# Interface variants of an antibody Fv against a YjgF-like protein

An arginine projects from a loop of the target, a YjgF-like protein from leotiomyceta, into a cluster of the antibody's heavy-chain residues. A tryptophan-bearing loop and a largely nonpolar stretch containing a glutamate complete the site. All structures and binding effects here are computed predictions, not measurements.

Target sequence: MSGTSKNQTFNPPGHDTWSPTYSHISSTPISATHKLISFAGQVGGNSTTRHVPGTLGEQVTLALSNVDRCMAAAGATKADIIQIRQYVVNLLPQDPVRAKLYTEWLGDAVKPPSTLIGVQSLAAPELLYEIEVVAVVESGRG

Starting design: VH: QVQLVQSGAEVKKPGASVKVSCKAFGYTFTDSVIHWVRQAPGQGLEWVGWIITYNGKTNYAQKFQGRVTMTRDTSISTAYMELSRLRSDDTAVYYCARSEVWRHYWDIWGQGTMVTVSS VL: DIQMTQSPSSVSASVGDRVTIACRASESISNFLNWYQQRPGKAPQLLIYATNRLQSGVPSRFSGSGSGTDFTLTINSLQPEDFATYYCQQYGKVSYTFGGGTKLEIK

The predicted pose of the binder on its target:
Amino acid sequence: MSGTSKNQTFNPPGHDTWSPTYSHISSTPISATHKLISFAGQVGGNSTTRHVPGTLGEQVTLALSNVDRCMAAAGATKADIIQIRQYVVNLLPQDPVRAKLYTEWLGDAVKPPSTLIGVQSLAAPELLYEIEVVAVVESGRG
Amino acid sequence: QVQLVQSGAEVKKPGASVKVSCKAFGYTFTDSVIHWVRQAPGQGLEWVGWIITYNGKTNYAQKFQGRVTMTRDTSISTAYMELSRLRSDDTAVYYCARSEVWRHYWDIWGQGTMVTVSS
Amino acid sequence: DIQMTQSPSSVSASVGDRVTIACRASESISNFLNWYQQRPGKAPQLLIYATNRLQSGVPSRFSGSGSGTDFTLTINSLQPEDFATYYCQQYGKVSYTFGGGTKLEIK
């Protein structure tokens, strides 16, 4: 199609990236009525202060809050989520802290396809948890 | 070679301001955080604050809030620390040090800048 | 701010000795602790990060341990070049703080 809109990237106000190499949000039209929203993986840290809390529970809570900030900036709701990936450093067979916090955060939303995997490490030795979200939203909403 | 090179020694009177520079060589300046740490003669280390080089955002130790300003110029790979309303107890060597943006340890340090505050 | 208490403030030891330096945080900092070495008249240098990870180029005679509030730097088989002041530094909170330093002198 001539004149097809180009992919656009941006960041939520007050939620800077940790480095200049990426954006938190990518918005790409996929039809006349819908956009695909890709979110960078969210970690359990505050990029303004650079603070990373010491426990998994604190990091999961903060990572999920960072997802909420990114979704709000993109006009997305949890109902718009089409894919979730969760990455946990040294994931054990029983991970009740992460599971409880994630389940509470998801609430009554439609349960999207989800991947949960254990990893050796994330971008920094302090990081224990990262969550990646993809959403599809109607154009012009928000 | 990766290094940080600081401006020369300064002698100031109480009430004045000082601006120390820290120029980076041998790496991508905008991939880092520059920290400022001071050391009074014969004393230990004290963190003053940091600046994220790619976006200019800062965080200052509470003790220096309101008296310190950290800036940078990415076109010349240089960070600055300005300390105002100087007192005699601000006499110290001021170091800049870098970390990678995801790290909280400082692997490269400048040589230090002696700032002397005397009447 | 998290206060860091280092002990001893100075220690005299001989080449070949094993030296242990303690660092205590006023509240839990998980394993968010670094160690720096400062030789007289020089800038500090990173020795150990994240409690027990050696920086590149640091000899294996250096080791770190601990968690929560109590941390230790150990030097096995002390060498003449280890004559320096050692500082711990926490990053468990947004404001970094250092211990008061331990001056290591050779007998």
């Amino acid at each position: 199609m001539s004149g097809t809109s180009k992919n656009q990237t941006f960041n939520p106000p007050g939620h800077d990236t940790w480095s200049p190499t990426y954006s938190h949000i990518s918005s790409t039209p996929i039809s006349a009525t819908h956009k695909l929203i890709s979110f960078a993986g969210q970690v359990g840290g505050n990029s303004t202060t650079r603070h990373v809390p010491g426990t998994l529970g604190e990091q999961v809570t903060l990572a999920l809050s960072n997802v909420d900030r990114c979704m709000a900036a993109a006009g997305a709701t949890k109902a718009d989520i089409i894919q979730i990936r969760q990455y946990v450093v040294n994931l054990l067979p029983q991970d009740p802290v992460r599971a409880k916090l994630y389940t509470e955060w998801l609430g009554d939303a439609v349960k999207p396809p989800s991947t949960l995997i254990g990893v050796q490490s994330l971008a920094a030795p302090e990081l224990l948890y990262e969550i990646e979200v993809v959403a599809v939203v109607e154009s012009g909403r928000g | 070679q990766v290094q940080l090179v600081q401006s020369g020694a300064e002698v100031k009177k109480p009430g004045a301001s000082v601006k120390v520079s820290c120029k980076a060589f041998g790496y991508t300046f905008t991939d880092s955080v520059i920290h400022w740490v001071r050391q009074a003669p014969g004393q230990g280390l004290e963190w003053v604050g940091w600046i994220i080089t790619y976006n200019g955002k800062t965080n200052y130790a509470q003790k220096f809030q309101g008296r310190v300003t950290m800036t940078r110029d990415t076109s010349i790979s240089t960070a600055y620390m300005e300390l105002s309303r100087l007192r005699s107890d601000d006499t110290a060597v001021y170091y800049c040090a870098r970390s990678e943006v995801w790290r909280h340890y400082w692997d490269i340090w400048g040589q230090g800048t002696m700032v002397t505050v005397s009447s | 701010d998290i206060q860091m208490t280092q002990s001893p403030s100075s220690v005299s030891a001989s080449v070949g000795d094993r030296v242990t330096i303690a660092c205590r945080a006023s509240e839990s900092i998980s394993n968010f602790l670094n160690w720096y070495q400062q030789r007289p008249g020089k800038a500090p240098q990173l020795l150990i990060y994240a409690t027990n990870r050696l920086q590149s180029g640091v000899p294996s005679r250096f080791s770190g341990s601990g968690s929560g509030t109590d941390f230790t730097l150990t030097i096995n088989s002390l060498q003449p070049e280890d004559f320096a002041t050692y500082y711990c530094q926490q990053y468990g909170k947004v404001s970094y703080t250092f211990g008061g330093g331990t001056k290591l002198e050779i007998k």

Binder residues carry H: (heavy chain) or L: (light chain), and target residues have no prefix. Numbering is sequential along each chain. Each mutant is built on and compared with the current lead, initially the starting design.

## 1. H:Trp50Thr

Predicted affinity following H:Trp50Thr turns out far lower. The CDR-H2 indole lies against Thr49 and Arg50, and with threonine the complex cannot be modelled reliably. This background probably depends on the ring's broad surface, and tryptophan stays.

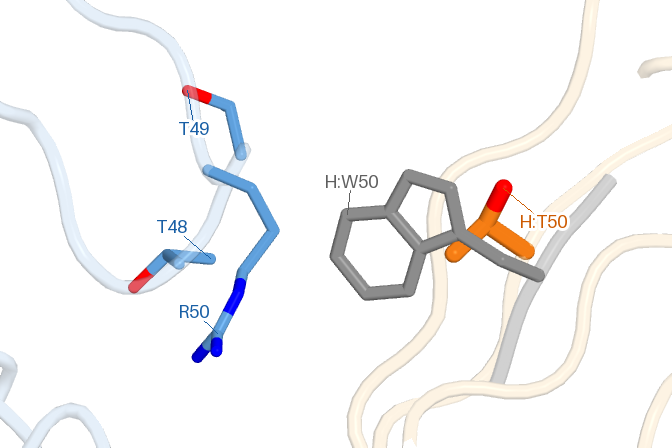
H:Trp50Thr, with the old side chain gray, the new one orange, and target residues Thr48, Thr49 and Arg50 blue. In every panel, a dashed line is a polar contact in that particular model; the text goes by what most predictions agree on, which may be fewer bonds.

## 2. H:Trp102Phe

The modelled grip of H:Trp102Phe neither tightens nor loosens appreciably. In CDR-H3, phenylalanine keeps the contacts with Trp18, Ala123 and Leu127 and adds Ala124, while H:Val101 leaves Ser19 and H:Arg103 loses its hydrogen bond to Ala123. A smaller ring seems adequate, but is not adopted.

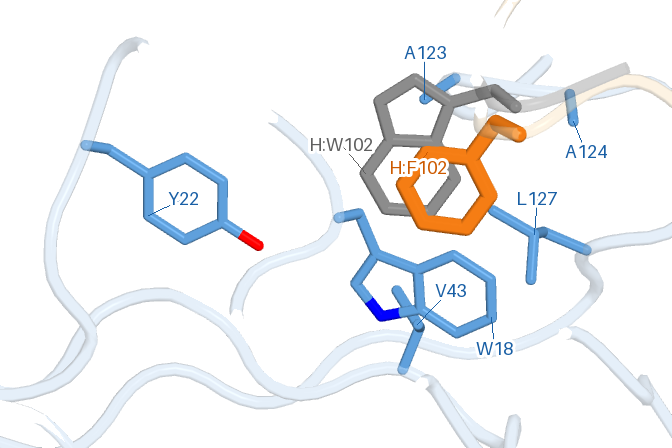
H:Trp102Phe beside Trp18, Ala123, Ala124 and Leu127.

## 3. H:Arg103Asn/L:Ser30Gly/L:Gly92Leu

In H:Arg103Asn/L:Ser30Gly/L:Gly92Leu, predicted recognition of the target is poorer. Asparagine lacks arginine's bond to the Ala123 backbone, and L:Gly30 gives up a marginal contact with Gly54. L:Leu92 engages His51 and Pro53, apparently at the expense of L:Val94 and L:Phe32. No single edit can be blamed, and none is kept.

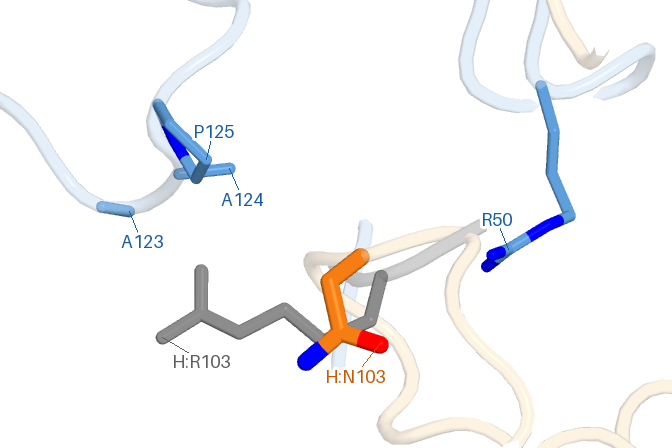
H:Arg103Asn near Arg50, Ala123, Ala124 and Pro125.

## 4. H:Thr30Ile/H:Tyr54Val/H:His104Gln

Computed affinity following H:Thr30Ile/H:Tyr54Val/H:His104Gln is lower. In the current lead, H:Thr30 grazes Pro20, H:Tyr54 bonds to Thr17 and covers Trp18 through Pro20, and H:His104 holds Arg50. Lost aromatic packing may contribute, but the mutant's placement is uncertain and the edits cannot be separated. All are dropped.

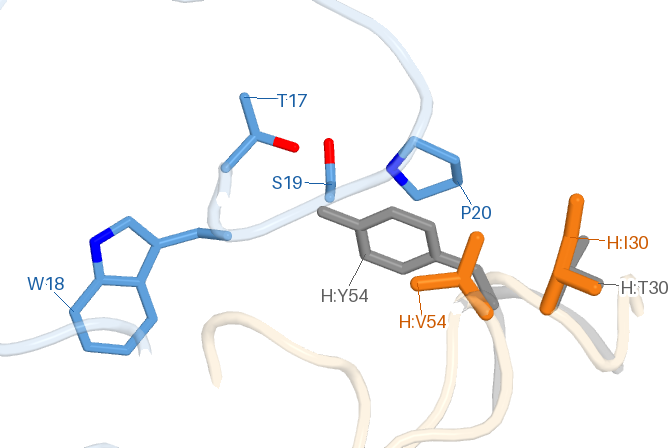
H:Tyr54Val and H:Thr30Ile along Thr17, Trp18, Ser19 and Pro20.

## 5. H:Lys57Glu

The predicted grip of H:Lys57Glu loosens sharply. The CDR-H2 lysine forms a salt bridge with Asp16, which charge reversal would presumably turn into repulsion. No dependable binding geometry emerges, and lysine is retained.

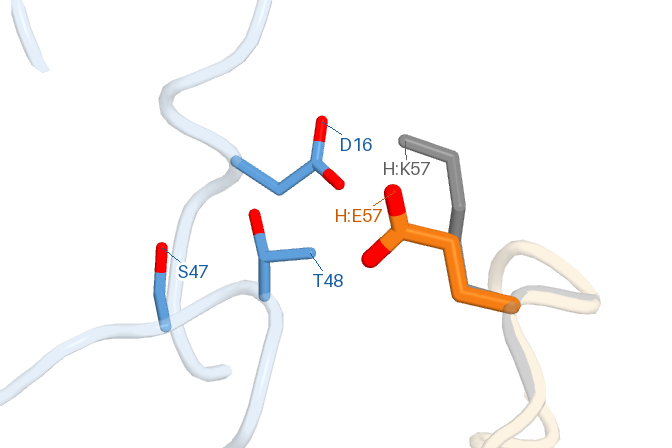
H:Lys57Glu superimposed on the current lead's pose, near Asp16, Ser47 and Thr48.

## 6. L:Tyr91Leu

In L:Tyr91Leu, modelled recognition is much poorer. The CDR-L3 tyrosine rests against Glu126 and hydrogen-bonds to it. Leucine has no hydroxyl to offer the carboxylate, a plausible cause, although the mutant cannot be placed with confidence. Tyrosine stays.

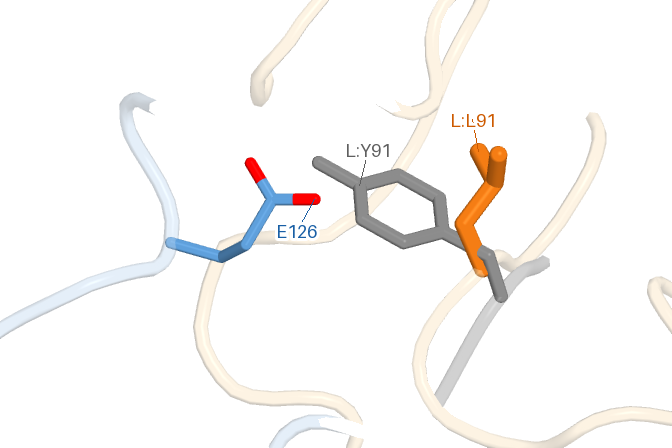
L:Tyr91Leu next to Glu126.

## 7. H:Tyr54Phe

Predicted affinity following H:Tyr54Phe turns out higher. The hydrogen bonds to Thr17 disappear, while the CDR-H2 ring still covers Trp18, Ser19 and Pro20. The ring thus appears to be the useful part, and the hydroxyl's bonds may not repay the cost of removing it from water. This mutant becomes the current lead.

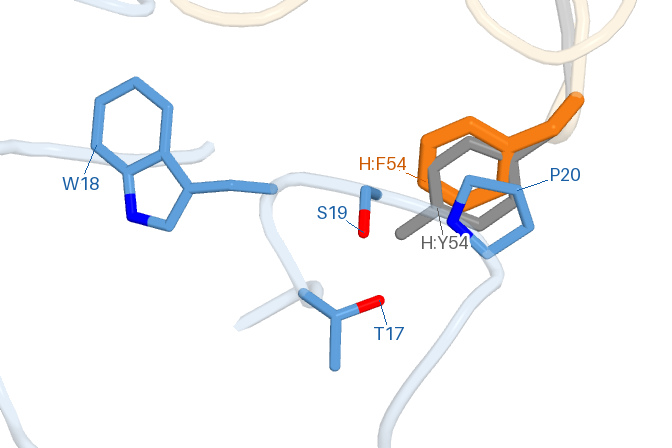
H:Tyr54Phe beside Thr17, Trp18, Ser19 and Pro20.

## 8. H:Asp31Met

The computed grip of H:Asp31Met tightens. The CDR-H1 aspartate scarcely reaches Pro20, whereas methionine lies against Pro20 and Thr21. A longer, nonpolar side chain probably suits the proline ring and threonine methyl better than a charge does. Although H:His104 loses its packing against Arg50, the edit is carried forward.

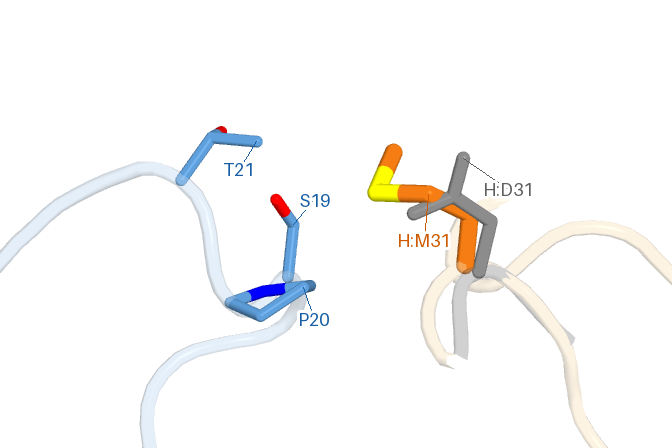
H:Asp31Met near Ser19, Pro20 and Thr21.

## 9. H:Ile52Leu/H:Val101Leu/H:Trp102Phe

In H:Ile52Leu/H:Val101Leu/H:Trp102Phe, predicted recognition is poorer. H:Leu52 still meets Arg50, but H:Leu101 loses Trp18. H:Phe102 gains Ser19 while giving up Tyr22, Val43 and Leu127, which tryptophan reaches in the current lead. Arg50 also loses contact with H:Val33 and its bond to the H:Arg103 backbone, suggesting a disturbed fit around the arginine. The edits are discarded.

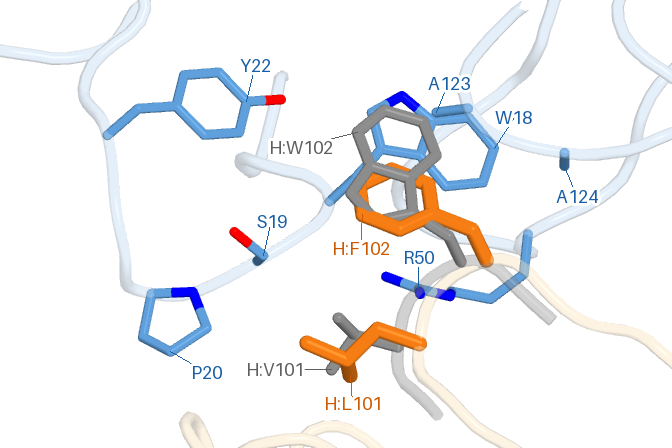
H:Trp102Phe and H:Val101Leu among Trp18, Ser19, Tyr22, Arg50 and Ala123.

## 10. H:Phe54Leu/H:Val101Gln/L:Ser30Ile

Modelled affinity following H:Phe54Leu/H:Val101Gln/L:Ser30Ile is far lower. H:Phe54 and H:Val101 both contact Trp18 and Ser19 beforehand, while L:Ser30 only brushes Gly54. Removing a ring and adding polarity at the same loop may be responsible, but no trustworthy complex is available to show this. The current lead stands.

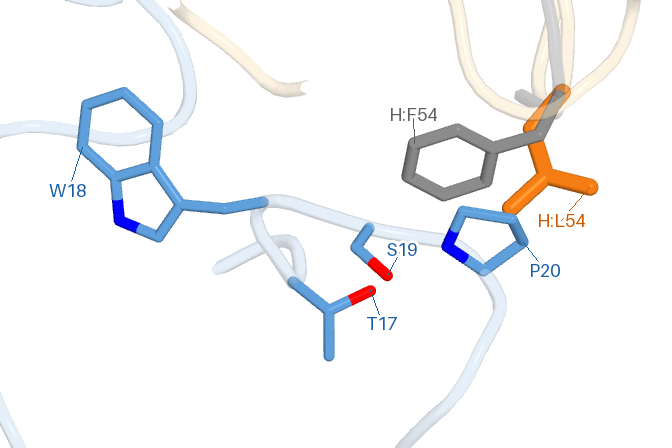
H:Phe54Leu overlaid on the current lead's pose, beside Thr17, Trp18, Ser19 and Pro20.

## 11. H:Val101Leu/H:Trp102Phe/H:His104Asn

The predicted grip of H:Val101Leu/H:Trp102Phe/H:His104Asn stays about the same. Leucine preserves valine's contacts, phenylalanine keeps only Trp18 and Ala123, and asparagine bonds to the Arg50 side chain instead of its backbone. Comparison with mutant 9 casts suspicion on H:Ile52Leu there, although H:His104Asn could be compensating here. The edits are not kept.

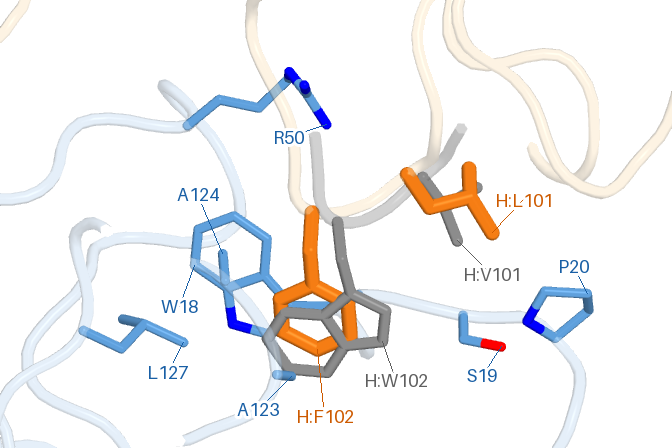
H:Trp102Phe and H:Val101Leu with Trp18, Ser19, Arg50, Ala123 and Leu127.

## 12. H:Val33Tyr/H:Trp102Tyr/H:Arg103Lys

In H:Val33Tyr/H:Trp102Tyr/H:Arg103Lys, computed recognition is poorer. H:Tyr33 adds a hydrogen bond to Arg50, but the backbones of H:Val101 and H:Lys103 lose theirs. Lysine only skims Ala123, H:Tyr102 misses Tyr22, Val43 and Leu127, and L:Tyr91 stops bonding to Glu126. Together the edits may pull CDR-H3 away from Arg50, and they are set aside.

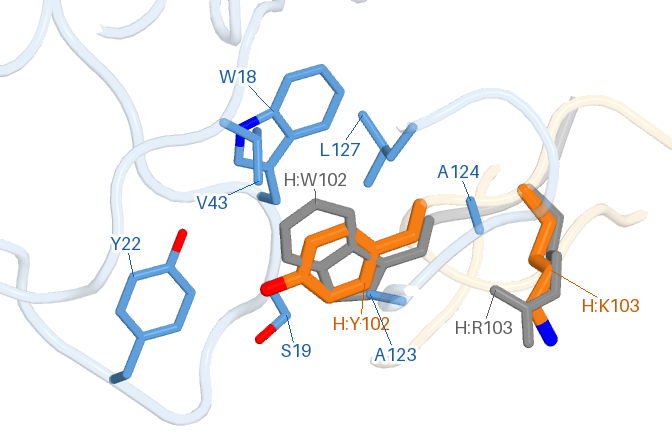
H:Trp102Tyr and H:Arg103Lys near Trp18, Tyr22, Val43, Ala123 and Leu127.

## 13. H:Glu100Gly/H:Arg103Leu/L:Lys93Asp

Predicted affinity following H:Glu100Gly/H:Arg103Leu/L:Lys93Asp turns out higher. H:Leu103 keeps the backbone bond to Arg50 and trades the Ala123 bond for packing against Ala124, while L:Tyr96 gains a hydrogen bond to Arg50. H:Gly100 and L:Asp93, like their predecessors, only graze Arg50 and His51, respectively. Nonpolar packing and a more flexible loop may both help, but no edit is isolated. All three enter the current lead.

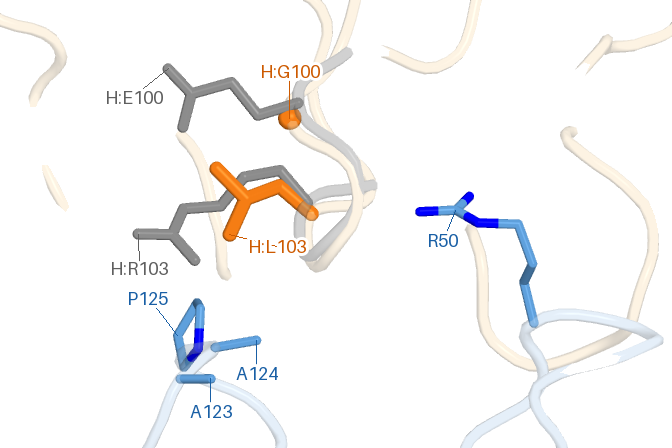
H:Arg103Leu and H:Glu100Gly beside Arg50, Ala123, Ala124 and Pro125.

## 14. H:Trp50Thr

On this background, the modelled grip of H:Trp50Thr is essentially unchanged. Packing against Thr49 and Arg50 vanishes, but H:Asn59 bonds to the Thr48 backbone, and the H:Gly100 backbone bonds to Arg50. These bonds may offset a loss that mutant 1 cannot absorb. With no gain, tryptophan remains.

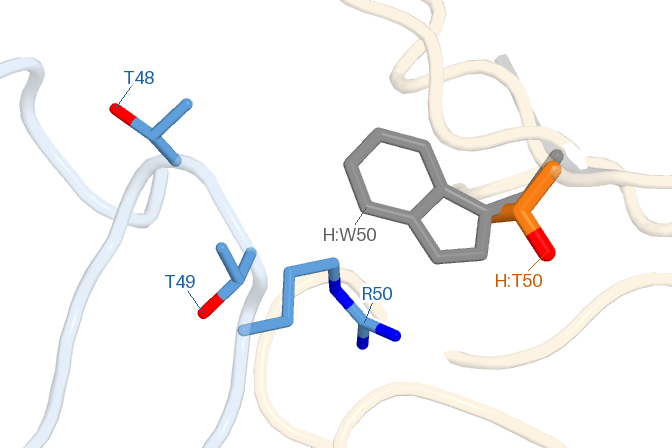
H:Trp50Thr facing Thr48, Thr49 and Arg50.

## 15. H:Met31Phe

In H:Met31Phe, predicted recognition is intact but no better. Phenylalanine meets Pro20 and Thr21 just as methionine does, suggesting that nonpolar coverage matters more here than exact shape. Methionine stays.

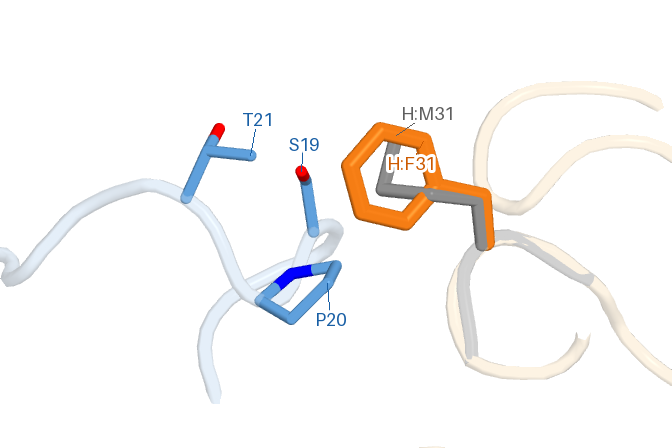
H:Met31Phe beside Ser19, Pro20 and Thr21.

## 16. H:Asn59His

Computed affinity following H:Asn59His is about the same. The CDR-H2 asparagine only brushes Thr49, and histidine makes no lasting contact, consistent with a peripheral position. L:Tyr96 loses its Arg50 bond at no evident cost. The edit is not adopted.

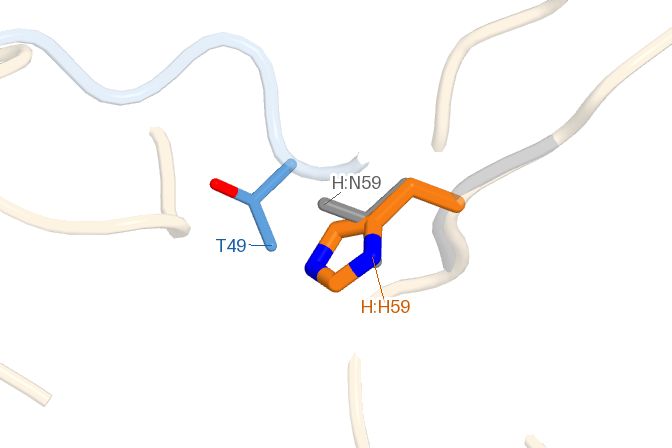
H:Asn59His near Thr49.

## 17. H:Val101Tyr

The predicted grip of H:Val101Tyr loosens greatly. Tyrosine keeps valine's contacts with Trp18, Ser19 and Arg50 and adds Pro20. H:Gly100 gains a backbone bond to Arg50, while H:Trp102 loses Tyr22. These contacts do not explain so large a drop, though crowding is possible. Valine is retained.

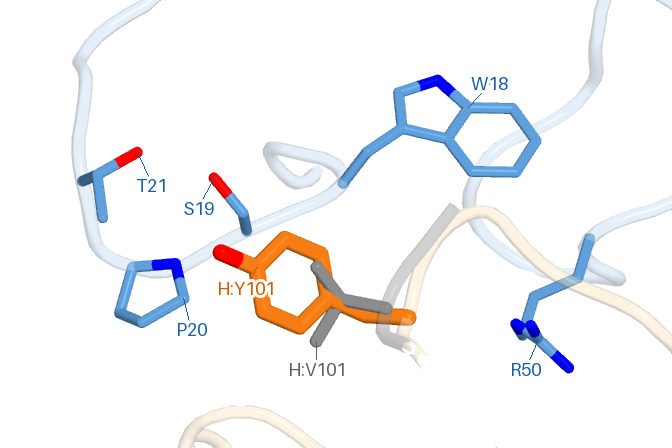
H:Val101Tyr among Trp18, Ser19, Pro20, Thr21 and Arg50.

## Best design and target preferences

Mutant 13 is the best overall, with a confidently modelled interface and far better predicted binding than the start. It carries H:Asp31Met/H:Tyr54Phe/H:Glu100Gly/H:Arg103Leu/L:Lys93Asp.

Final design: VH: QVQLVQSGAEVKKPGASVKVSCKAFGYTFTMSVIHWVRQAPGQGLEWVGWIITFNGKTNYAQKFQGRVTMTRDTSISTAYMELSRLRSDDTAVYYCARSGVWLHYWDIWGQGTMVTVSS VL: DIQMTQSPSSVSASVGDRVTIACRASESISNFLNWYQQRPGKAPQLLIYATNRLQSGVPSRFSGSGSGTDFTLTINSLQPEDFATYYCQQYGDVSYTFGGGTKLEIK

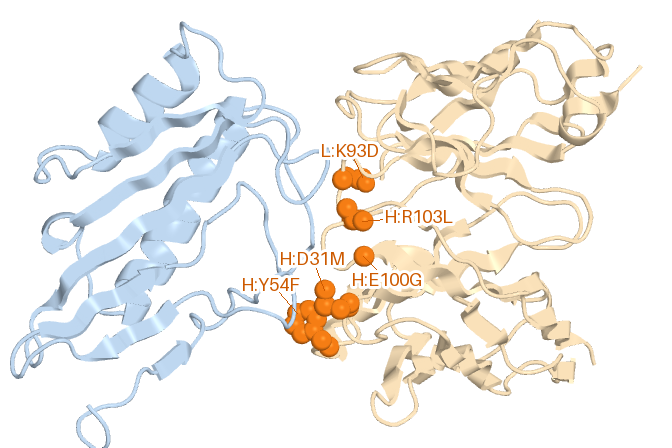
The final complex, with the target pale blue, the binder pale orange, and side chains that differ from the start as orange spheres.

The predictions favor enclosing Arg50 with H:Val33, H:Trp50 and H:Ile52 while the CDR-H3 backbone hydrogen-bonds to it. Along Trp18 to Thr21, they favor nonpolar side chains: phenylalanine at H:54, methionine or phenylalanine at H:31, and a modest aliphatic residue at H:101. Tryptophan or phenylalanine at H:102 bridges Trp18 and Ala123. Leucine at H:103 suits Ala124, though its benefit is seen only alongside other edits. The light chain covers Pro53, Gly54, Pro125 and Glu126, and H:Lys57 supplies a positive charge opposite Asp16.

The predictions disfavor a negative charge at H:57 and a bulky ring at H:101. Leucine at L:91 is costly in the starting background, although the tyrosine's bond to Glu126 is absent from the final model, where H:His104 provides one. Shrinking H:Trp50 is best avoided unless neighbouring residues can hold the Arg50 loop in its place.